Designing a minibinder against a Pseudomonadota acetyltransferase-like enzyme

The target is an acetyltransferase-like isoleucine patch superfamily enzyme from Pseudomonadota.

Target sequence: MDVEVGKCVYRLRCNDGSIIENPRIDGLEVEFLGRLGGVVEIEEGSIFRNTRISAGGAALITIKRTHSKGIKNTRIETACPCKFKQLFIDEGCSIEGARFALVDDANLFVSIGKDCMMSSNILFRGADGHTIFNVATGEVLNRSTPIVVGDHVWIGAGATFLKGAQISSNVIVGSNTLLSRKFEEKFVAIAGTPARVVKTGVNWDRARIPEYELAMSRNLHHDNR

Starting binder sequence: SDEEFIKYLKEFVKMFVKYVKNSDESKEEKEEMVEDFRETLEYLLDAKGLKPYLKEFEEIFKL

Every structure and binding outcome here comes from computation, not measurement.

1. How does E4D look for binding? In the starting design, E4 on the binder's first helix forms a salt bridge with target K64 but lies near the target's acidic E43 and D90. Promising: predicted binding improves, and E4D is kept. D4 retains the bridge and rests against K64, while the backbone of binder S1 gains a hydrogen bond to D90. The shorter side chain probably eases repulsion without giving up the attraction.

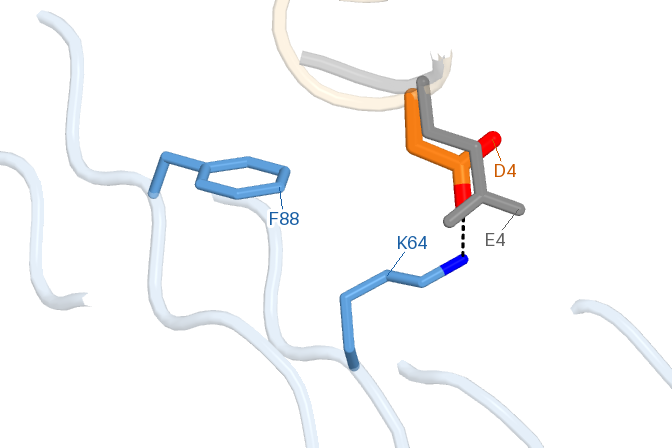
E4D, with the old side chain in gray, the new one in orange, and target K64 and F88 in blue. Here and below, any dashes link polar atoms that lie close in one sampled model; only those that persist from model to model count as bonds in the text.

2. Y8, on binder helix 1, hydrogen-bonds to target R13 and E41 and lies against E41, T62 and F88. Is the Y8F mutant a better binder than the best design so far? No, it is predicted to be far poorer, so tyrosine stays. F8 touches target M1, E41 and T62 without those hydrogen bonds, and binder S1 and D4 also lose contacts. Only a hydroxyl is removed, which suggests that its bonds anchor this end of the helix.

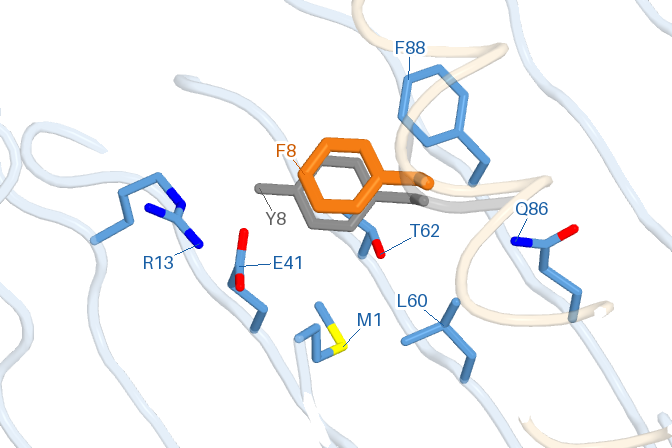
Y8F among target R13, E41, T62 and F88.

3. Binder F16, on helix 1, touches target F84. On helix 2, T40 meets target F109 and P146, while Y43 meets target T145 and P146 and hydrogen-bonds to Q166. Is F16A+T40R+Y43Q a gain, a loss or a wash? A predicted wash, and the edits are dropped. A16 still reaches F84, and Q43 still reaches T145 and P146. R40 bonds to the backbone of target S144 but approaches the positive R143. Gains and losses may cancel.

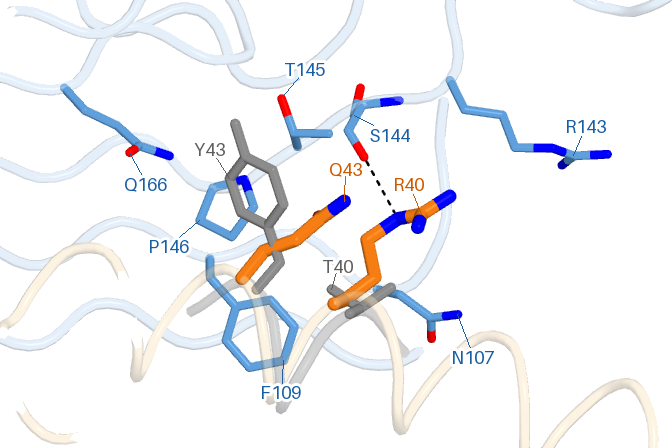
T40R+Y43Q near target F109, R143, S144, T145 and P146.

4. A47, on binder helix 2, rests against target V148. Should A47G be considered a downgrade from the best design so far? No, it is a predicted upgrade and is carried forward. Glycine only grazes the target, but binder D46 gains a salt bridge with target K182, and binder K48 settles against V148. Removing the methyl group may let these neighbors fit more closely.

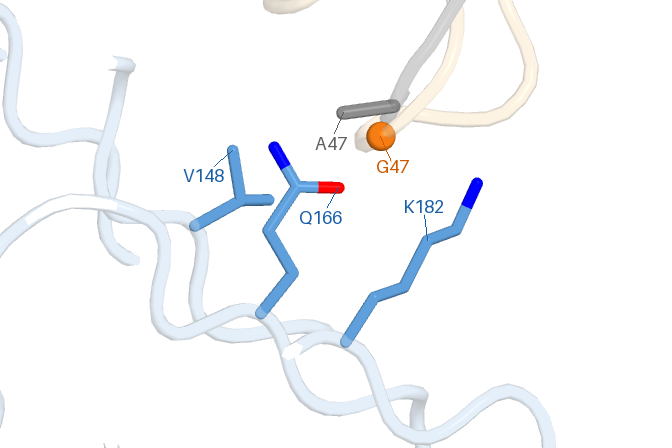
A47G beside target V148, Q166 and K182.

5. How does binding shift, if at all, with K14R+T40R+Y43Q? Binder K14, on helix 1, has no lasting target partner. Binder T40 touches target F109 and P146, while binder Y43 touches target T145, P146 and Q166 and bonds to the G164 backbone. Predicted binding shifts upward, and all three edits are kept. R14 forms a salt bridge with target D2, R40 bonds to the target's S144 backbone, and Q43 stays against T145 and P146. The new bridge is a plausible cause, but mutant 3 differs in too many ways to isolate K14R.

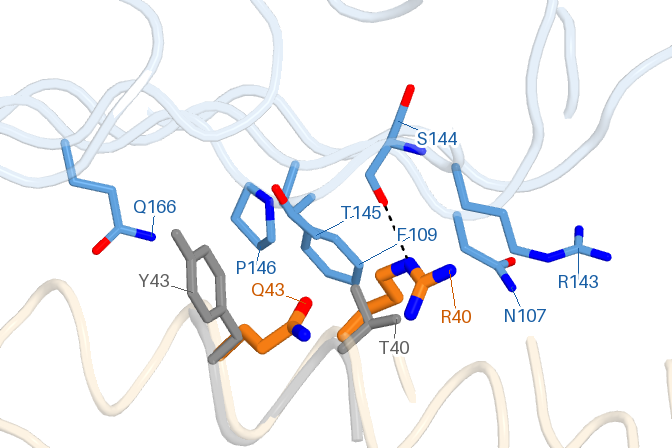
T40R+Y43Q with target F109, S144, T145, P146 and Q166.

6. S1, at the binder's N-terminus, hydrogen-bonds through its backbone to target D90. Would S1D be preferred over the best design so far for engaging the target? No, neither is predicted to bind better, and serine remains. The D1 backbone bonds to target K114 instead, apparently an even trade.

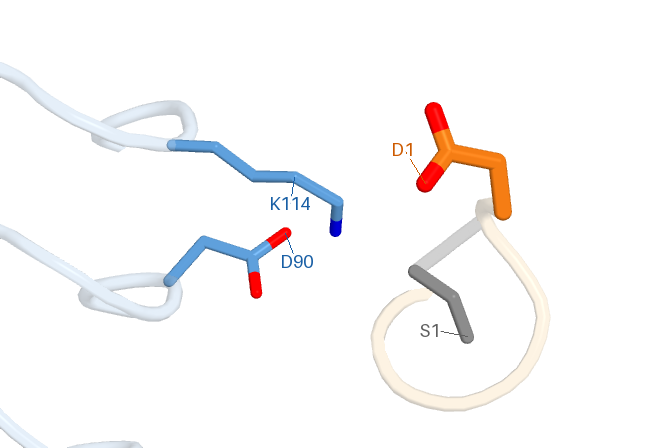
S1D with target D90 and K114.

7. L44, on binder helix 2, lies against target F109 and P146. How does L44T look for binding? Unremarkable: predicted binding is about unchanged, and the edit is set aside. T44 reaches only P146, which binder R40 now touches too, while binder Q43 leaves target T145. Leucine's contact with F109 seems dispensable, perhaps because other binder residues also cover that ring.

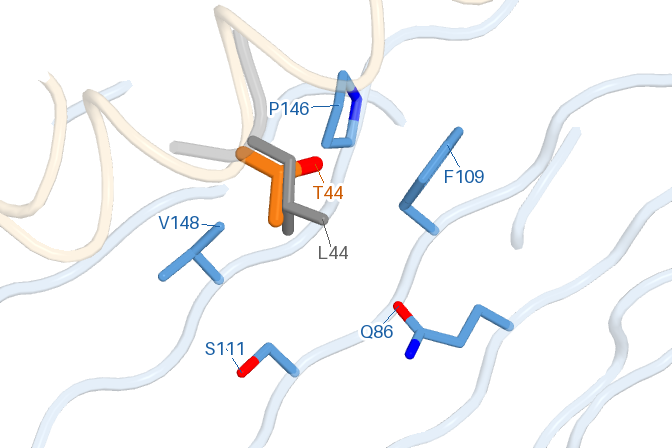
L44T near target F109 and P146.

8. On binder helix 1, F12 nestles among target L60, F84, K85, Q86 and F109, while Y19 touches target V5, K83 and F84 and hydrogen-bonds to K83. Binder D46 pairs with target K182. Does F12S+Y19F+D46E make a better binder than the best design so far? No, a much poorer one in the prediction, and it is discarded. S12 and E46 scarcely reach the target, and F19 keeps its packing but loses the hydrogen bond. Emptying the space that F12 fills is a likely cost, though the edits are not tested separately.

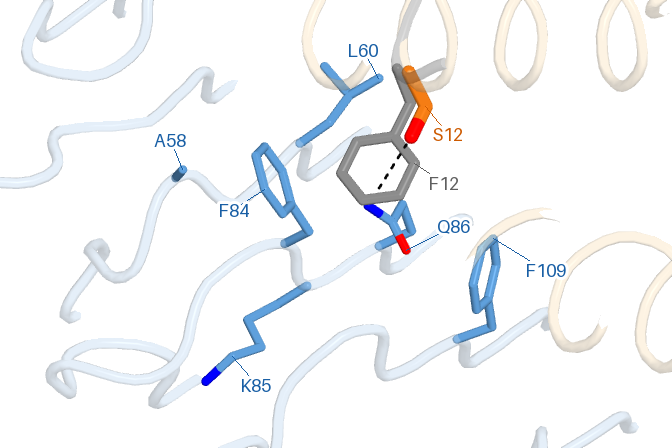
F12S among target L60, F84, K85, Q86 and F109.

9. Is E11D+R14I+F37W a gain, a loss or a wash? On binder helix 1, E11 forms a salt bridge with target R11 and touches L60, and R14 pairs with target D2. On helix 2, F37 meets target N107 and F109. It is a large predicted loss, so none of the edits stays. Both bridges disappear, as does the one from binder K18 to target E4. W37 adds contact with target F84 and a hydrogen bond to N107, but the lost charge pairs probably outweigh these.

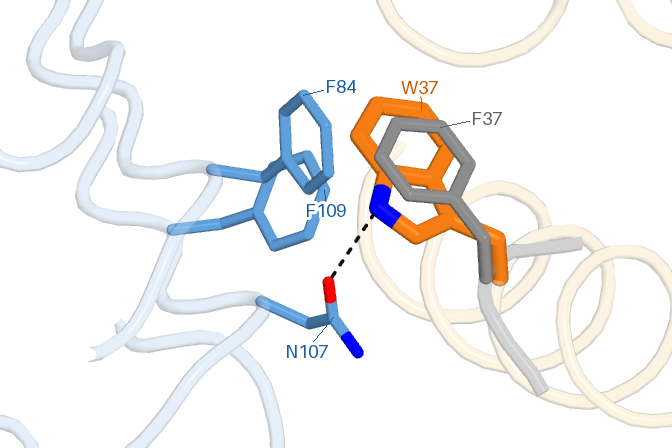
F37W beside target F84, N107 and F109.

10. Binder R40 leans on target F109 and bonds to the S144 backbone, close to R143. Should R40F count as a downgrade? Yes, a steep predicted downgrade, and arginine is retained. F40 spreads over target N107, L108, F109, T145 and P146 but loses the hydrogen bond, while binder R14 and K18 lose packing against target D2 and E4. A rigid ring here may change how the whole binder sits.

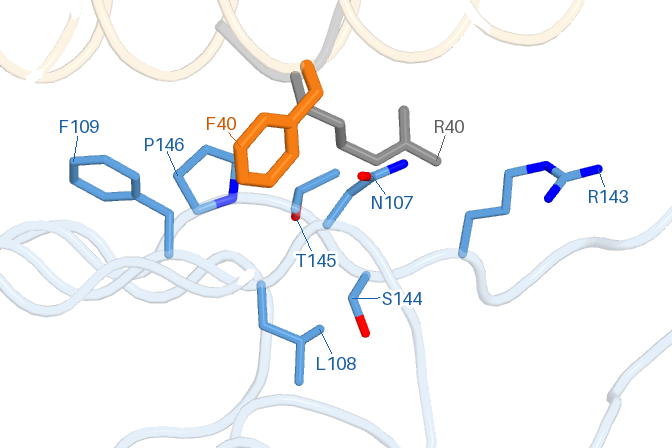
R40F with target N107, L108, F109, S144 and P146.

11. E42, on binder helix 2, makes no consistent contact with the target. Which way, if any, does binding move with E42R? It is not predicted to move appreciably, so glutamate stays. R42 finds no partner either, which probably explains why reversing the charge matters so little.

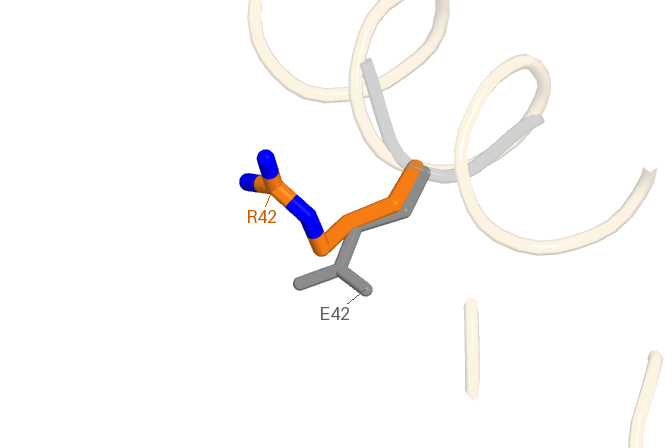
E42R, with no target residue near enough to draw.

12. Would L44Y, replacing the binder leucine that touches target F109 and P146, be preferred for engaging the target? No, the two designs are computed to bind about equally, and leucine stays. Y44 hydrogen-bonds to target Q86 and the V110 backbone and extends to S111 and V148. However, binder K48 loses its bond to S111, and binder Q43 leaves target T145. The added contacts may merely offset those displaced.

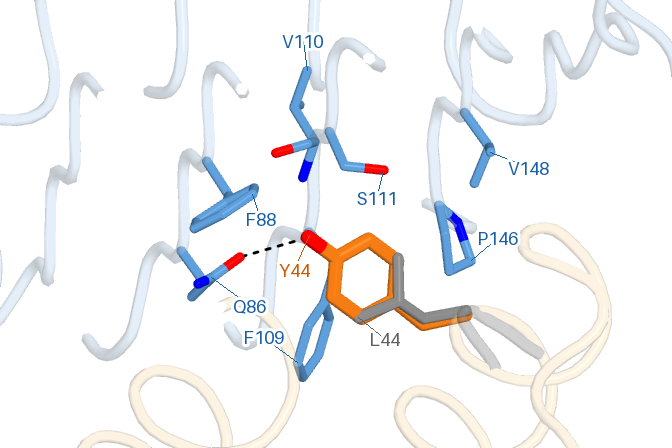
L44Y among target Q86, F109, V110, S111 and V148.

13. How does R40K look, given that the binder's arginine touches target F109 and bonds to the S144 backbone near R143? Unremarkable, with modelled binding essentially level, so R40 remains. K40 lies along target N107 and F109, without the hydrogen bond or the close approach to R143. Losing that bond is therefore unlikely to explain R40F by itself. The position seems to suit a polar side chain better than an aromatic ring.

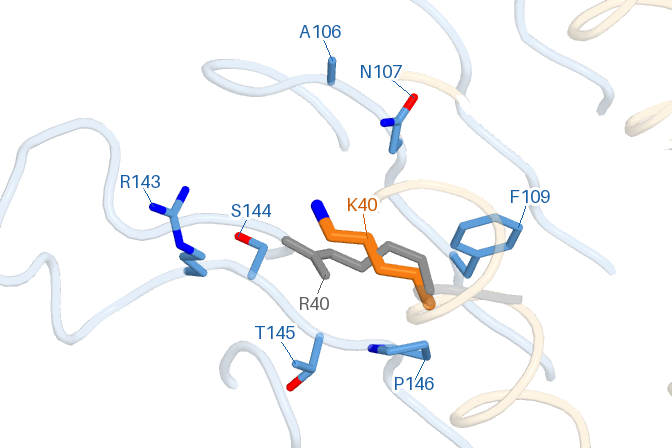
R40K near target N107, F109, R143 and S144.

14. Binder G47 only brushes target V148, Q166 and K182. Is G47K a better binder than the best design so far? No, they are predicted to be on par, and glycine is kept. K47 lies against target V148, Q166 and I167, hydrogen-bonds to S168 and the F183 backbone, and forms a salt bridge with E184. These contacts do not explain the lack of improvement.

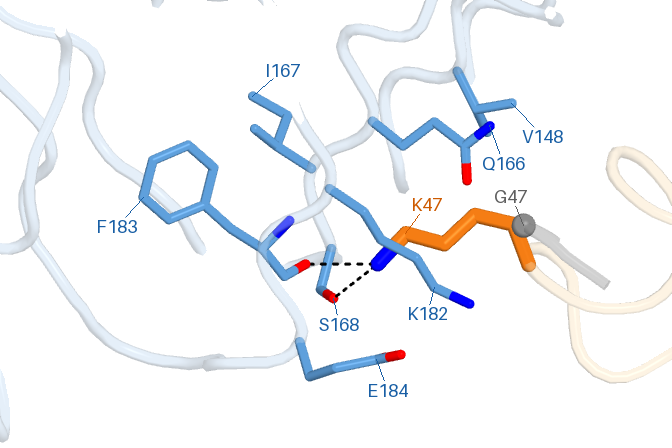
G47K with target V148, Q166, S168, F183 and E184.

15. On binder helix 1, K7 sits near the similarly charged target R13, and K18 pairs with target E4. Binder R40 contacts target F109 and the S144 backbone. Gain, loss or wash for K7E+K18E+R40Y? A heavy predicted loss, and the edits are dropped. The mutant cannot be placed reliably on the target, so its contacts are unknown. Repulsion between E18 and target E4 is plausible, as is trouble from another ring at binder position 40, but neither is isolated.

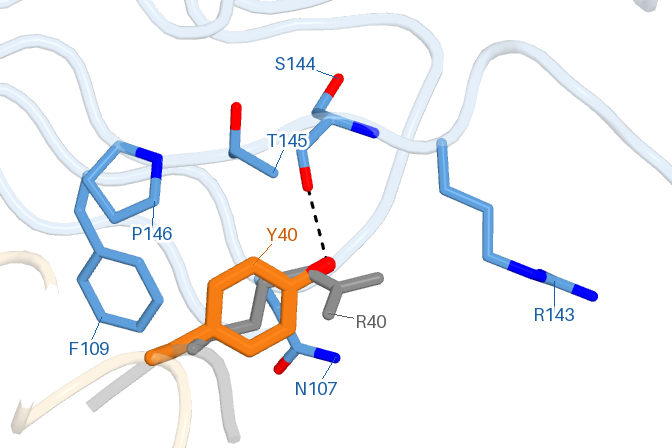
R40Y with target N107, F109, R143 and S144.

16. Binder Y8 hydrogen-bonds to target R13 and E41, with its ring against E41, T62 and F88. Is Y8W a step down from the best design so far? Yes, a large one in predicted binding, and tyrosine stays. W8 bonds to target T62 and touches L60, Q86, L87 and F88, but gives up R13 and E41. Binder E11 also loses its bridge to target R11. Together with Y8F, this suggests that the site needs tyrosine's precisely placed hydroxyl.

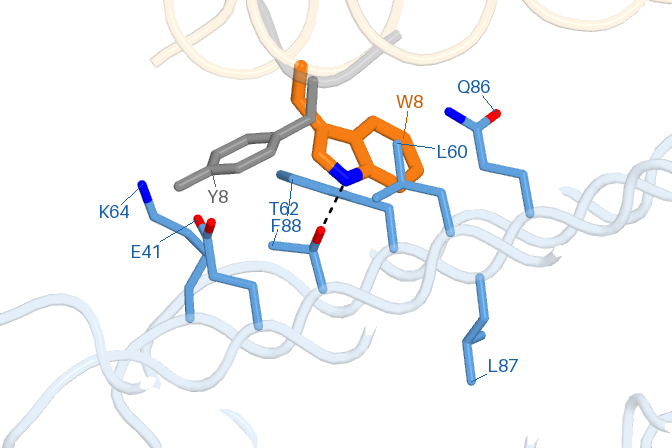
Y8W among target E41, L60, T62, Q86 and F88.

17. K48, on binder helix 2, hydrogen-bonds to target S111. How does binding shift, if at all, with K48N? Predicted binding holds about steady, and the edit is not adopted. N48 also bonds to S111, which binder F5 now touches. A polar group appears sufficient here, without a positive charge.

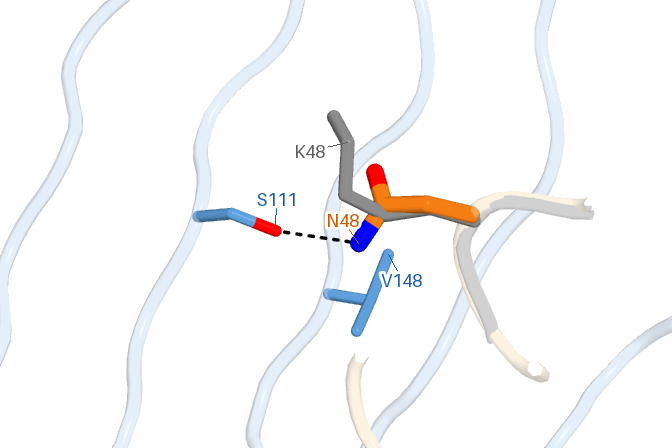
K48N beside target S111 and V148.

18. Binder E11 pairs with target R11 and touches L60. On binder helix 2, D36 hydrogen-bonds to target N107, and Q43 meets target T145 and P146. Would E11H+D36F+Q43H be preferred for engaging the target? No, the best design so far is predicted to bind far better and is retained. H11 turns to target M1, F36 has no stable partner, and H43 keeps only P146. The lost salt bridge echoes mutants 9 and 16, though the other edits may contribute as well.

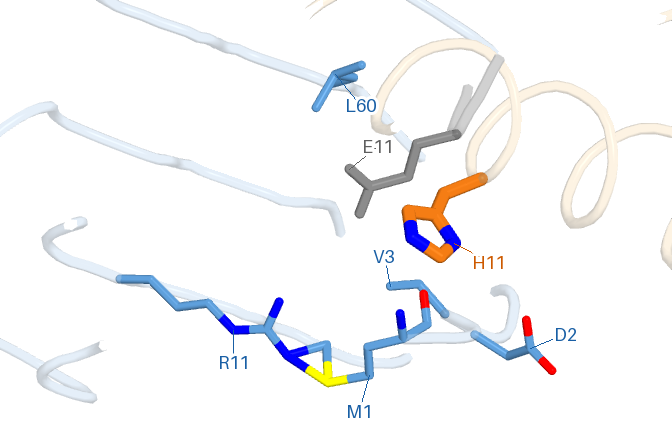
E11H near target M1, R11 and L60.

The best design overall is mutant 5, which carries E4D+K14R+T40R+Y43Q+A47G. It is predicted to bind far better than the starting design, and its interface is modelled with confidence.

Final binder sequence: SDEDFIKYLKEFVRMFVKYVKNSDESKEEKEEMVEDFRERLEQLLDGKGLKPYLKEFEEIFKL

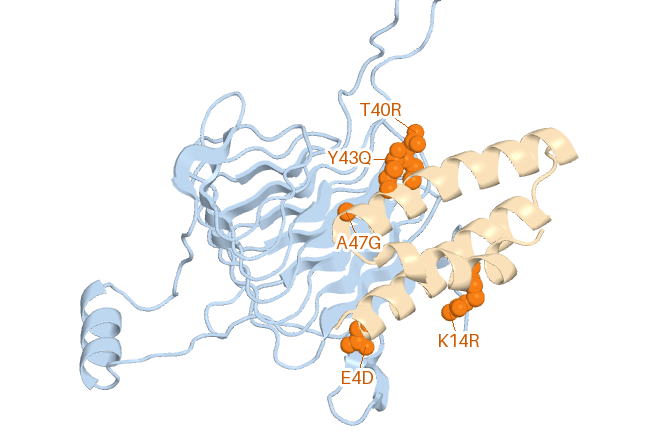
The final complex, with the target in pale blue, the binder in pale orange, and side chains that differ from the start as orange spheres.

The predictions favor a binder whose first helix combines aromatic packing with matched charges. Tyrosine at position 8, bonded to target R13 and E41, has the clearest support. Binder F12 appears to need its bulk against target L60, F84 and F109, with binder M15, F16 and Y19 also covering F84. The favored charges are aspartate at 4 for target K64, glutamate at 11 for target R11, arginine at 14 for target D2, and lysine at 18 for target E4. Positions 11, 12, 14, 18 and 19 are edited only in combinations, so their individual importance is inferred.

On helix 2, the predictions favor arginine or lysine at 40, beside target F109, and glycine over alanine at 47, where lysine does about as well as glycine. The best design also keeps D36 and F37 against target N107, and D46 paired with target K182. Binder position 44 accepts leucine, threonine or tyrosine, and positions 1, 42 and 48 tolerate the edits tried.

The predictions argue against replacing binder Y8 or putting an aromatic ring at 40 and, less directly, against shrinking F12 or breaking the charge pairs along helix 1. Extra contacts from a larger side chain do not by themselves improve predicted binding to this target.